Residue substitutions in a minibinder designed against a bacterial MmcQ/YjbR family DNA-binding protein

Target, a MmcQ/YjbR family DNA-binding protein: MTINELRILCLSLPGTHEKLTWGDGEHDGDVTFRVKDRIYLITGPDGGRASIRTSIDQQAELMDAFPDAFSSAPYVGRFGWVSVKLDLLDPELIRGVIEGAWRRTAPKAIVAEFDAARR

Starting minibinder: QPISLEQILRPAEESFEFVADAKEDEEEEEEEEEDGFERRIRFLIAVLYTALHMFIDKLIRMIIASLQ

Here is the predicted structure of the unmutated complex.
């Protein structure tokens, strides 16, 4: 999955917006993807990697199943965040992980509307 | 140009807000324990330590970038 494909996917999820964070306000920083201003995915400017919110259990499962692609995320990995190499995996698997992160983070009403629209 | 106080405080706020949210979400998936004061202190220490580390690293990266 490319960074542009990742951006398109995140912005397709209801309530998601992107924000440059931890930078000087012009060029530097990380791109954060947020729902109701809560971050669920972080990527750096040159990143082939993203940090994605999971659960402790999902993190363990992903790292066990795909140890070359998933690792513990910087800083918050001990809280169940993963770091993923975006070019090492089937894009459909990464899409599932990203949608899961959004579901964990978004208000339940937003998730319910999304699920209802998919019927 | 000298870095303003707001330019330092913003990444600090960003780091503490992010880490607090990340830690709080993890705890919502577990059963509540009694002894709420000790639990709140452990929560605060974990957030503070992690967020400070993240903030310092992000601030250093920003300073280095501004020198180039």
């Amino acid at each position: 999955m490319t960074i542009n494909e990742l951006r398109i996917l995140c912005l397709s999820l209801p309530g998601t917006h992107e924000k440059l964070t931890w930078g000087d306000g012009e060029h530097d920083g990380d791109v954060t993807f947020r729902v109701k201003d809560r971050i669920y995915l972080i990527t750096g400017p040159d990143g082939g990697r993203a940090s994605i919110r999971t659960s402790i259990d999902q993190q363990a499962e992903l790292m066990d199943a795909f140890p070359d692609a998933f690792s513990s995320a910087p800083y918050v990995g001990r809280f169940g965040w993963v770091s993923v190499k975006l070019d090492l995996l089937d894009p459909e698997l990464i899409r599932g992980v990203i949608e899961g992160a959004w579901r964990r983070t978004a208000p339940k009403a937003i998730v319910a509307e999304f699920d209802a629209a998919r019927r | 140009q000298p870095i303003s106080l707001e330019q330092i405080l913003r990444p600090a706020e960003e780091s503490f807000e992010f880490v607090a949210d990340a830690k709080e979400d993890e705890e919502e998936e577990e059963e509540e324990e009694e002894d709420g004061f000790e639990r709140r202190i452990r929560f605060l220490i974990a957030v503070l330590y992690t967020a400070l580390h993240m903030f310092i690293d992000k601030l250093i990266r920003m300073i280095i970038a501004s020198l180039q």

All structures and effects on binding described here were computed rather than measured, and may be mistaken.

1. The first design carried M54F in the binder's second helix, where methionine had rested against the target's W22 and Y75. Predicted affinity decreased. Phenylalanine reached both rings, but binder D57 lost its hydrogen bond to Y75 and binder A22 left target V76, suggesting that the rigid ring disturbed the surrounding fit.

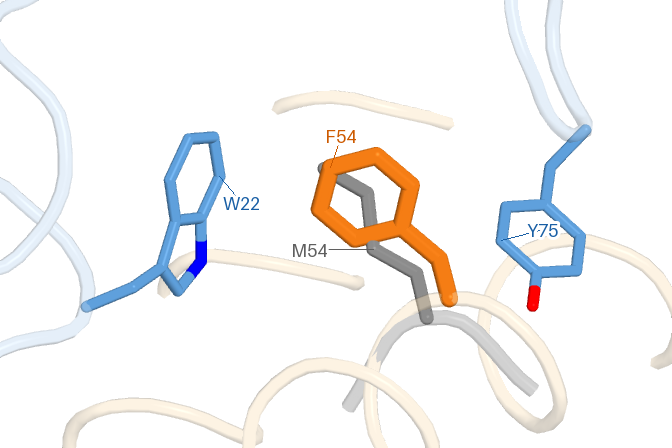
M54F beside target W22 and Y75, with the old side chain gray, the new one orange and target residues blue. These views use one predicted model apiece and draw its polar contacts as dashes; only those that persist from model to model count as bonds in the text.

2. F18L+K23I+D57Y changed three interface residues. F18 had lain among target W22, I39, I42, V76 and W81, K23 against F79, and D57 had hydrogen-bonded to Y75. Predicted affinity decreased sharply, and the complex could not be modelled reliably. Lost aromatic bulk or a lost hydrogen bond could have been responsible, but the effects were inseparable.

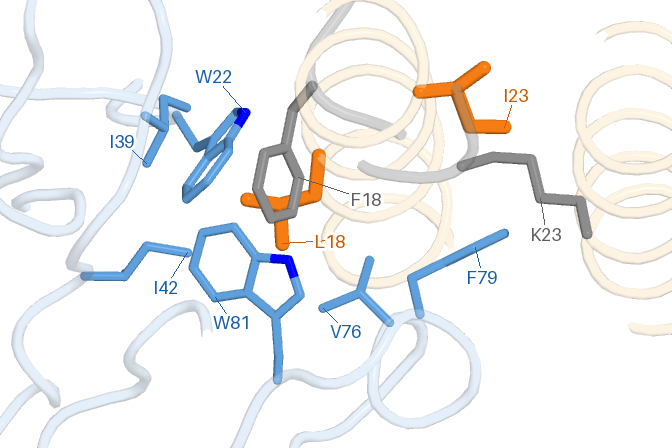
F18L and K23I with target W22, I39, I42, V76, F79 and W81.

3. In E26D+A46V+M54L, the original residues had met target F79, the fringe of R78, and the W22/Y75 pair, respectively. A large decrease in predicted affinity followed. With no dependable binding pose, no single substitution could be blamed.

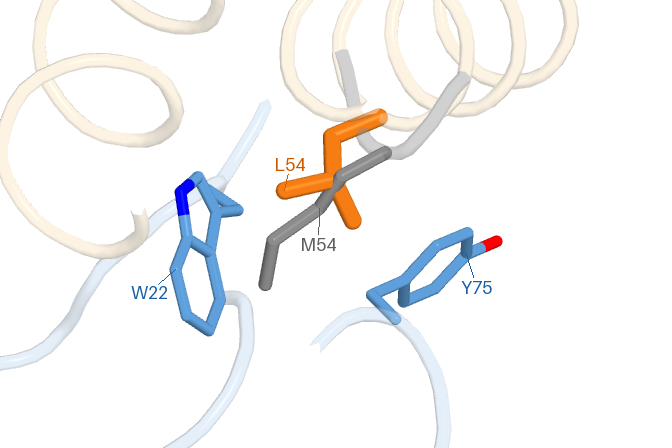
M54L near target W22 and Y75.

4. H53I replaced a second-helix histidine lying against target Y75. Predicted affinity decreased. Isoleucine still touched the tyrosine, while binder R10 lost a hydrogen bond to the target's G23 backbone. A flat ring may have suited Y75 better than a branched chain.

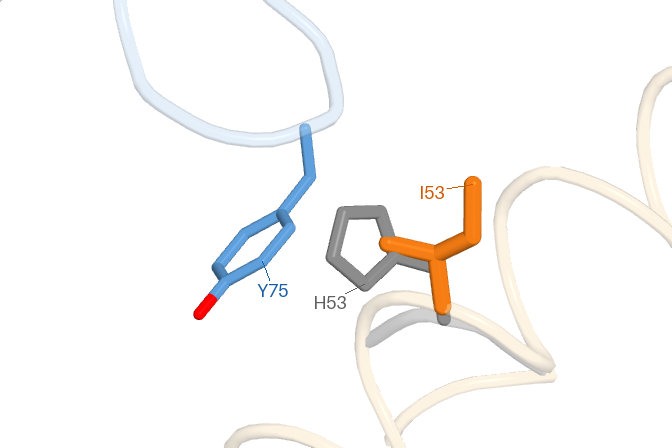
H53I next to target Y75.

5. E14D+E29I+D57L altered three acidic residues. E14 had leaned on target T21 and W22 and hydrogen-bonded to the W22 backbone, D57 had bonded to Y75, and E29 had no stable partner. Predicted affinity decreased greatly, leaving the binder's placement uncertain. Shortening E14 and making D57 nonpolar each plausibly cost a hydrogen bond.

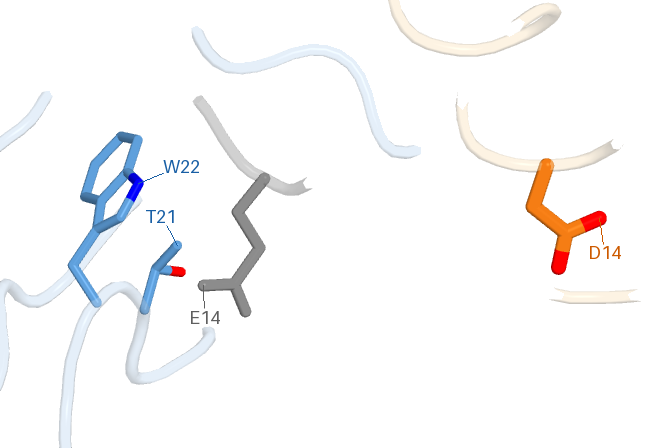
E14D with target T21 and W22, the variant overlaid on the earlier design's pose.

6. V19A trimmed a first-helix valine that only grazed target V76 and F79. The decrease in predicted affinity was large, and no trustworthy pose emerged. Such slight contacts did not explain this; the valine may have supported the binder's own fold.

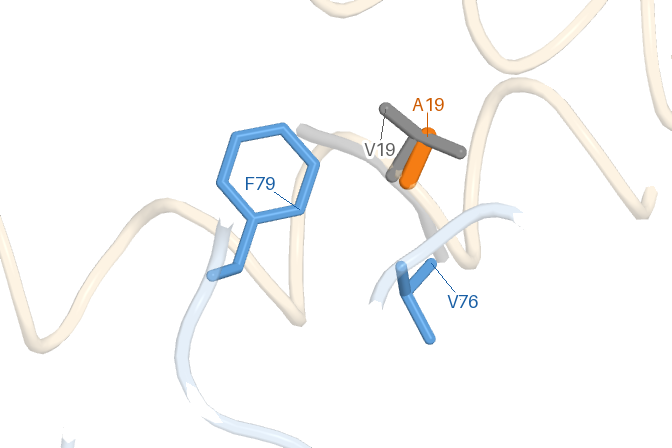
V19A near target V76 and F79.

7. E26H exchanged a first-helix glutamate that had rested on target F79. Predicted affinity increased substantially, and this design became the template (the running best). Histidine touched both F79 and I56, binder A22 shifted from target W81 to F79, and binder E29 gained a salt bridge to target R53. A largely neutral ring probably suited this hydrophobic patch better than a carboxylate, which is costly to strip of water.

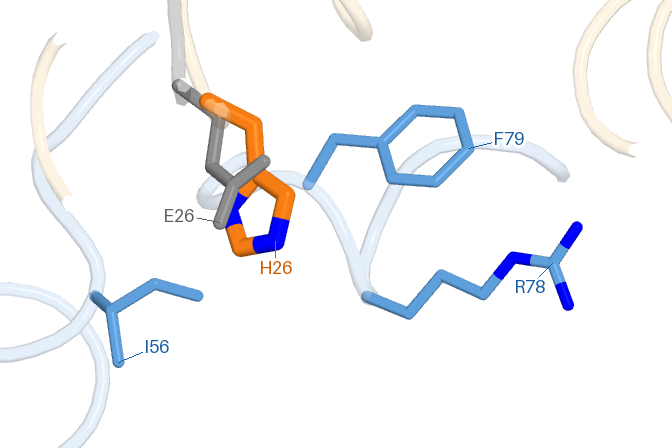
E26H with target I56, R78 and F79.

8. H53P was made in the new template, again removing the histidine beside target Y75. Predicted affinity decreased steeply. Proline kept that contact, but binder E29 lost its bridge to target R53, and binder R61 its bond to the target's W22 backbone. Proline lacks an amide hydrogen and probably distorted the helix.

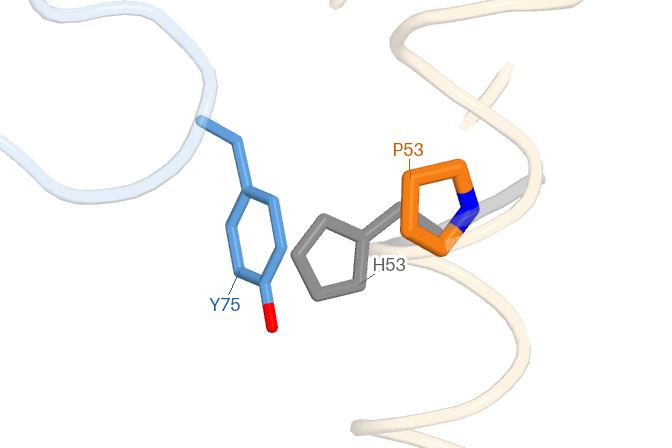
H53P against target Y75.

9. I3P+P11A+F37P involved peripheral positions. I3, in a loop, and F37, in the second helix, had no lasting target contacts, while P11 brushed target W22. Predicted affinity increased, and all three were carried into the template. Their own contacts were unchanged; binder R61 gained contact with target G29, and binder R10 lost its bond to target G23. Removing a proline from the first helix may have stabilized it, although this was never isolated.

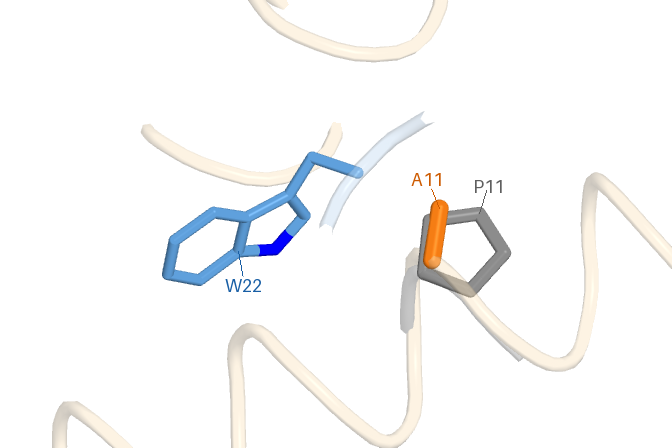
P11A near target W22.

10. D25E+H53P+M54F changed an aspartate salt-bridged to target R38 and R53, together with two residues lying on target Y75. The result was a decrease in predicted affinity. Glutamate retained both bridges, but binder D21 and A22 lost packing against target R38 and V76. H53P and M54F had each been unfavorable alone, so D25E need not have been the cause.

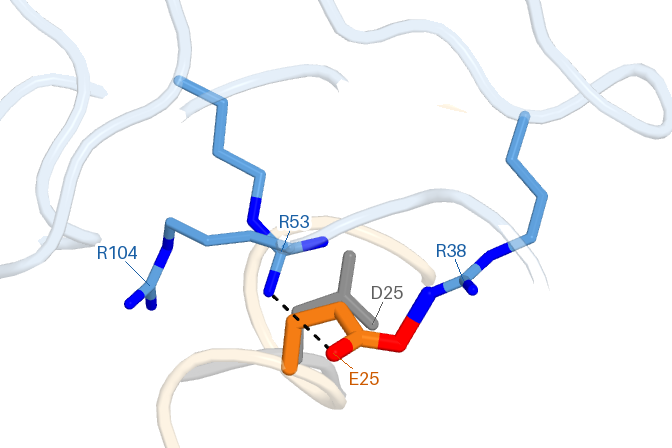
D25E with target R38, R53 and R104.

11. Of the residues changed in E24R+E30Q+R39G, only E30 had approached the target, skimming I56. Predicted affinity was essentially unchanged, and the template was kept. Q30 remained marginal and the others stayed clear, consistent with positions contributing little to the interface.

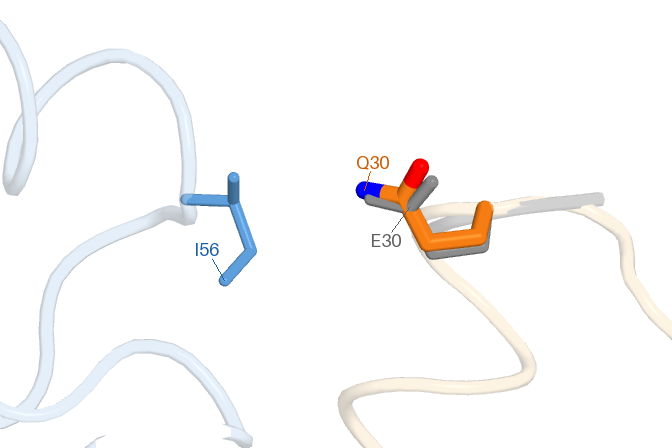
E30Q near target I56.

12. E6P+E34L+A46T replaced two glutamates with no regular target partner and an alanine at the edge of target R78. Predicted affinity held level, so none was retained. Threonine reached target F79, apparently too small an addition to matter, unless the other substitutions offset it.

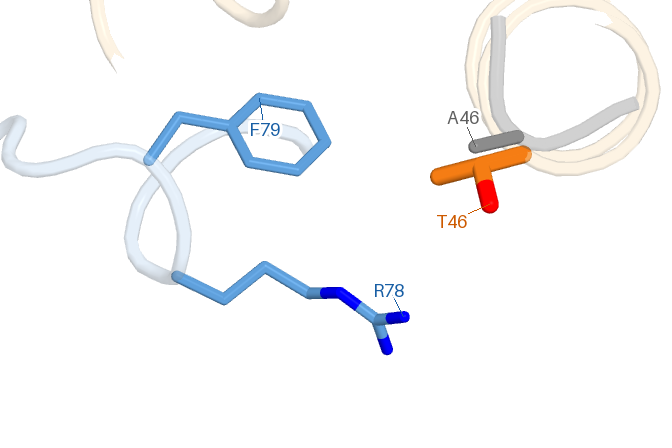
A46T with target R78 and F79.

13. T50V removed the hydroxyl from a second-helix threonine that had touched target Y75 and hydrogen-bonded to R78. There was no appreciable change in predicted affinity, and threonine stayed. The similarly shaped valine packed against both residues, suggesting that the hydrogen bond was dispensable.

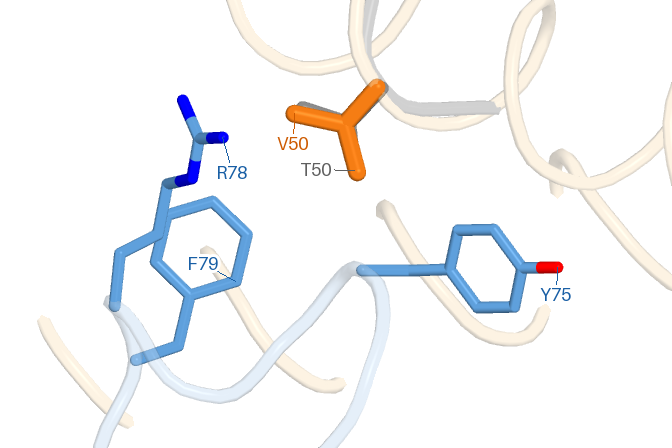
T50V with target Y75, R78 and F79.

14. E24R, alone this time, reversed a first-helix charge that had no persistent target contact. Predicted affinity remained about the same, and the template stood. The arginine lay near the like-charged target R38. Binder E14 traded its bond to the target's W22 backbone for salt bridges to K19 and R34, while binder A11 bonded to W22; these shifts may have cancelled out.

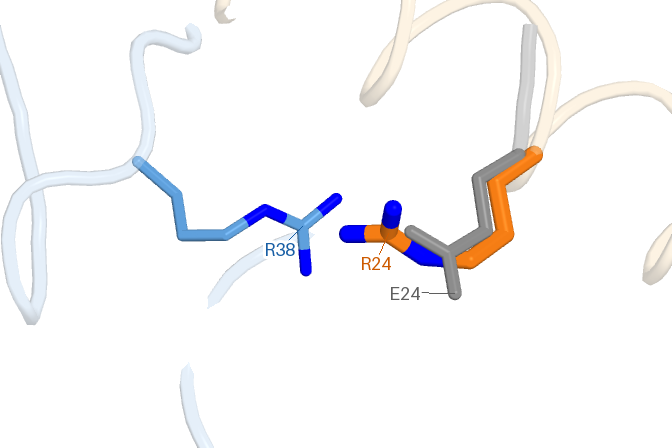
E24R near target R38.

15. F18V shrank the phenylalanine nestled among target W22, I39, I42, V76 and W81. Predicted affinity decreased heavily. Valine reached only W22 and I39, and binder H26 lost target I56. New hydrogen bonds from binder Q7 and D21 apparently could not compensate for an underfilled hydrophobic pocket.

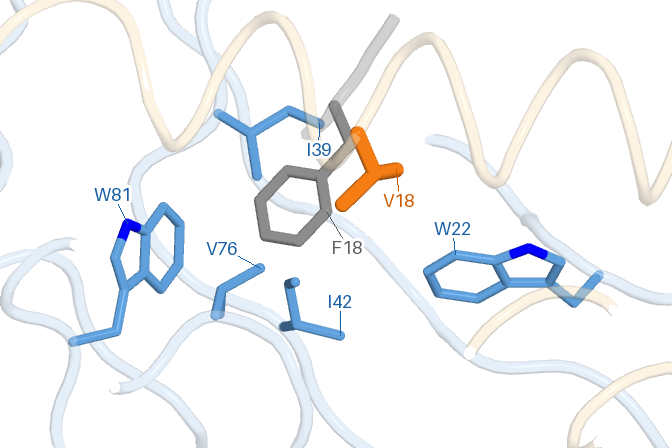
F18V among target W22, I39, I42, V76 and W81.

16. D21W+A46W+R61V replaced an aspartate bridged to target R38, the alanine near R78, and an arginine that had bonded to the target's W22 backbone, paired with D30 and touched D28 and G29. Predicted affinity showed a large decrease. Both tryptophans found additional contacts, but V61 had none, and binder D25 and E29 lost bridges to target R38 and R53. The added bulk seemingly failed to make up for the lost polar interactions.

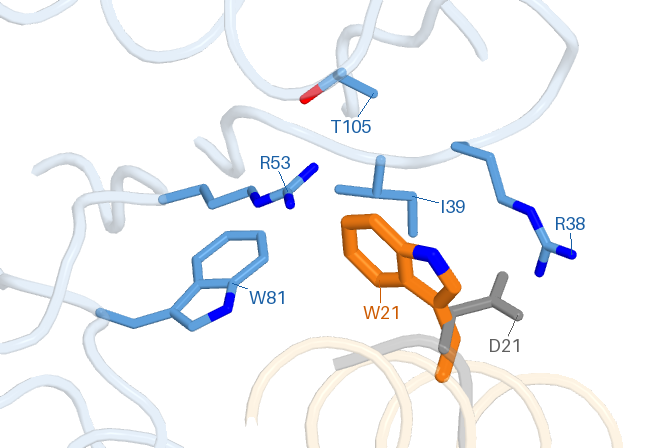
D21W with target R38, I39, R53, W81 and T105.

17. E14K reversed the charge of the glutamate that lay on target T21 and W22 and bonded to the W22 backbone. This decreased predicted affinity. Lysine preserved the packing and paired with target D37, but lost the hydrogen bond and sat near the positive K19 and R34, a setting probably better suited to an acid.

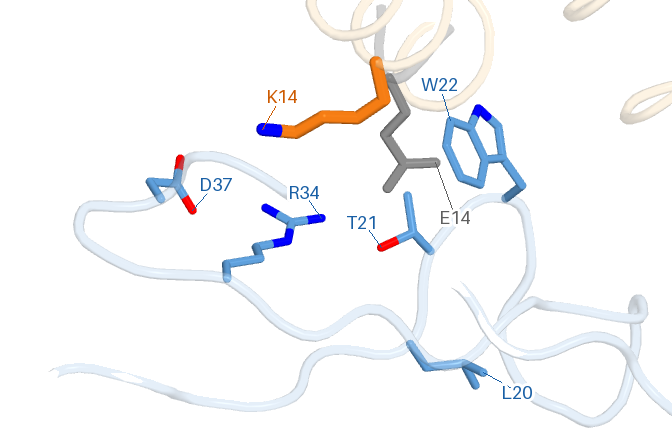
E14K with target L20, T21, W22, R34 and D37.

18. E14V put a short, branched side chain in place of the same glutamate, beside target T21 and W22. Predicted affinity decreased drastically, with no well-defined pose. Valine offers neither a hydrogen-bonding side chain nor the length that had presumably let lysine preserve the packing.

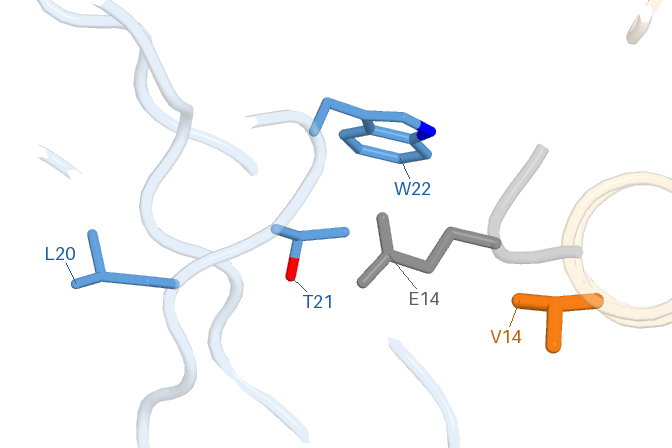
E14V with target L20, T21 and W22, the variant overlaid on the earlier design's pose.

19. E14M+D21E+A65K changed that glutamate, the aspartate paired with target R38, and an alanine against target H27 and D28. A pronounced decrease in predicted affinity resulted. Methionine touched only T21, E21 left R38 to bond with the target's I39 backbone, and K65 made no stable contact. Each position lost its former interactions in whole or part, so all three may have contributed.

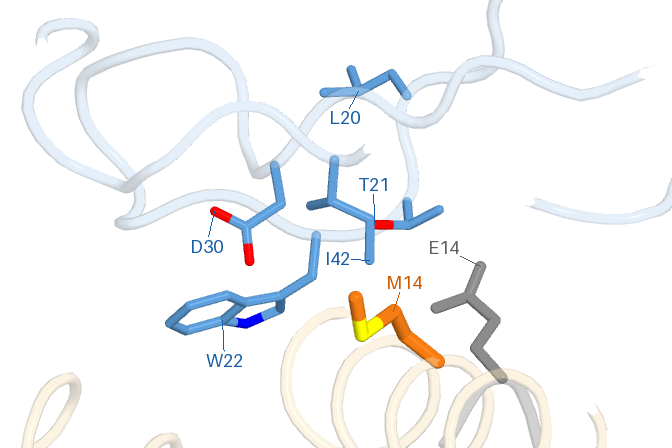
E14M with target L20, T21, W22, D30 and I42.

The best design overall was design 9, which carried I3P+P11A+E26H+F37P and had a confidently modelled interface and much higher predicted affinity than the start.

Final minibinder: QPPSLEQILRAAEESFEFVADAKEDHEEEEEEEEDGPERRIRFLIAVLYTALHMFIDKLIRMIIASLQ

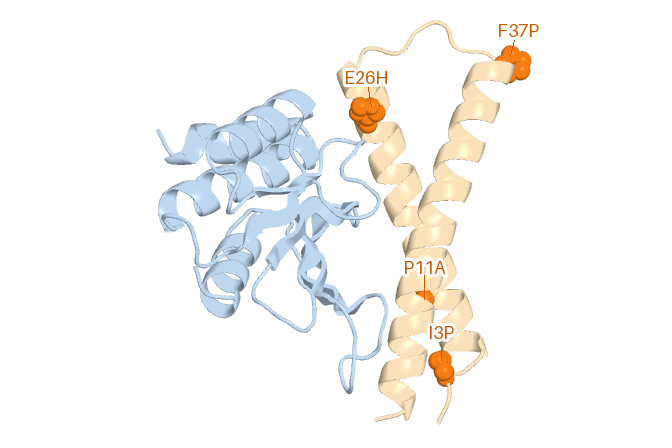
The final complex, with the target pale blue, the binder pale orange and side chains differing from the start shown as orange spheres.

On the binder's first helix, the predictions favored a large aromatic residue at position 18, filling the target pocket around W22 and W81, and histidine at 26, against target I56 and F79. They also favored glutamate at 14, with the reach and polarity to bond to the target's W22 backbone, and valine over alanine at 19. Acids at 21, 25 and 29 complemented target R38 and R53, although their individual contributions were not established.

On the second helix, binder H53 and M54 were preferred against target Y75, and position 50 accepted threonine or valine. Binder D57 bonded to Y75, while K58 and R61 paired with target D30; designs that replaced D57 or R61 fared poorly, though always alongside other substitutions. The predictions argued against shrinking F18 or V19, making position 14 positive or nonpolar, placing a ring at 54, or introducing proline within the binding stretch of the helix.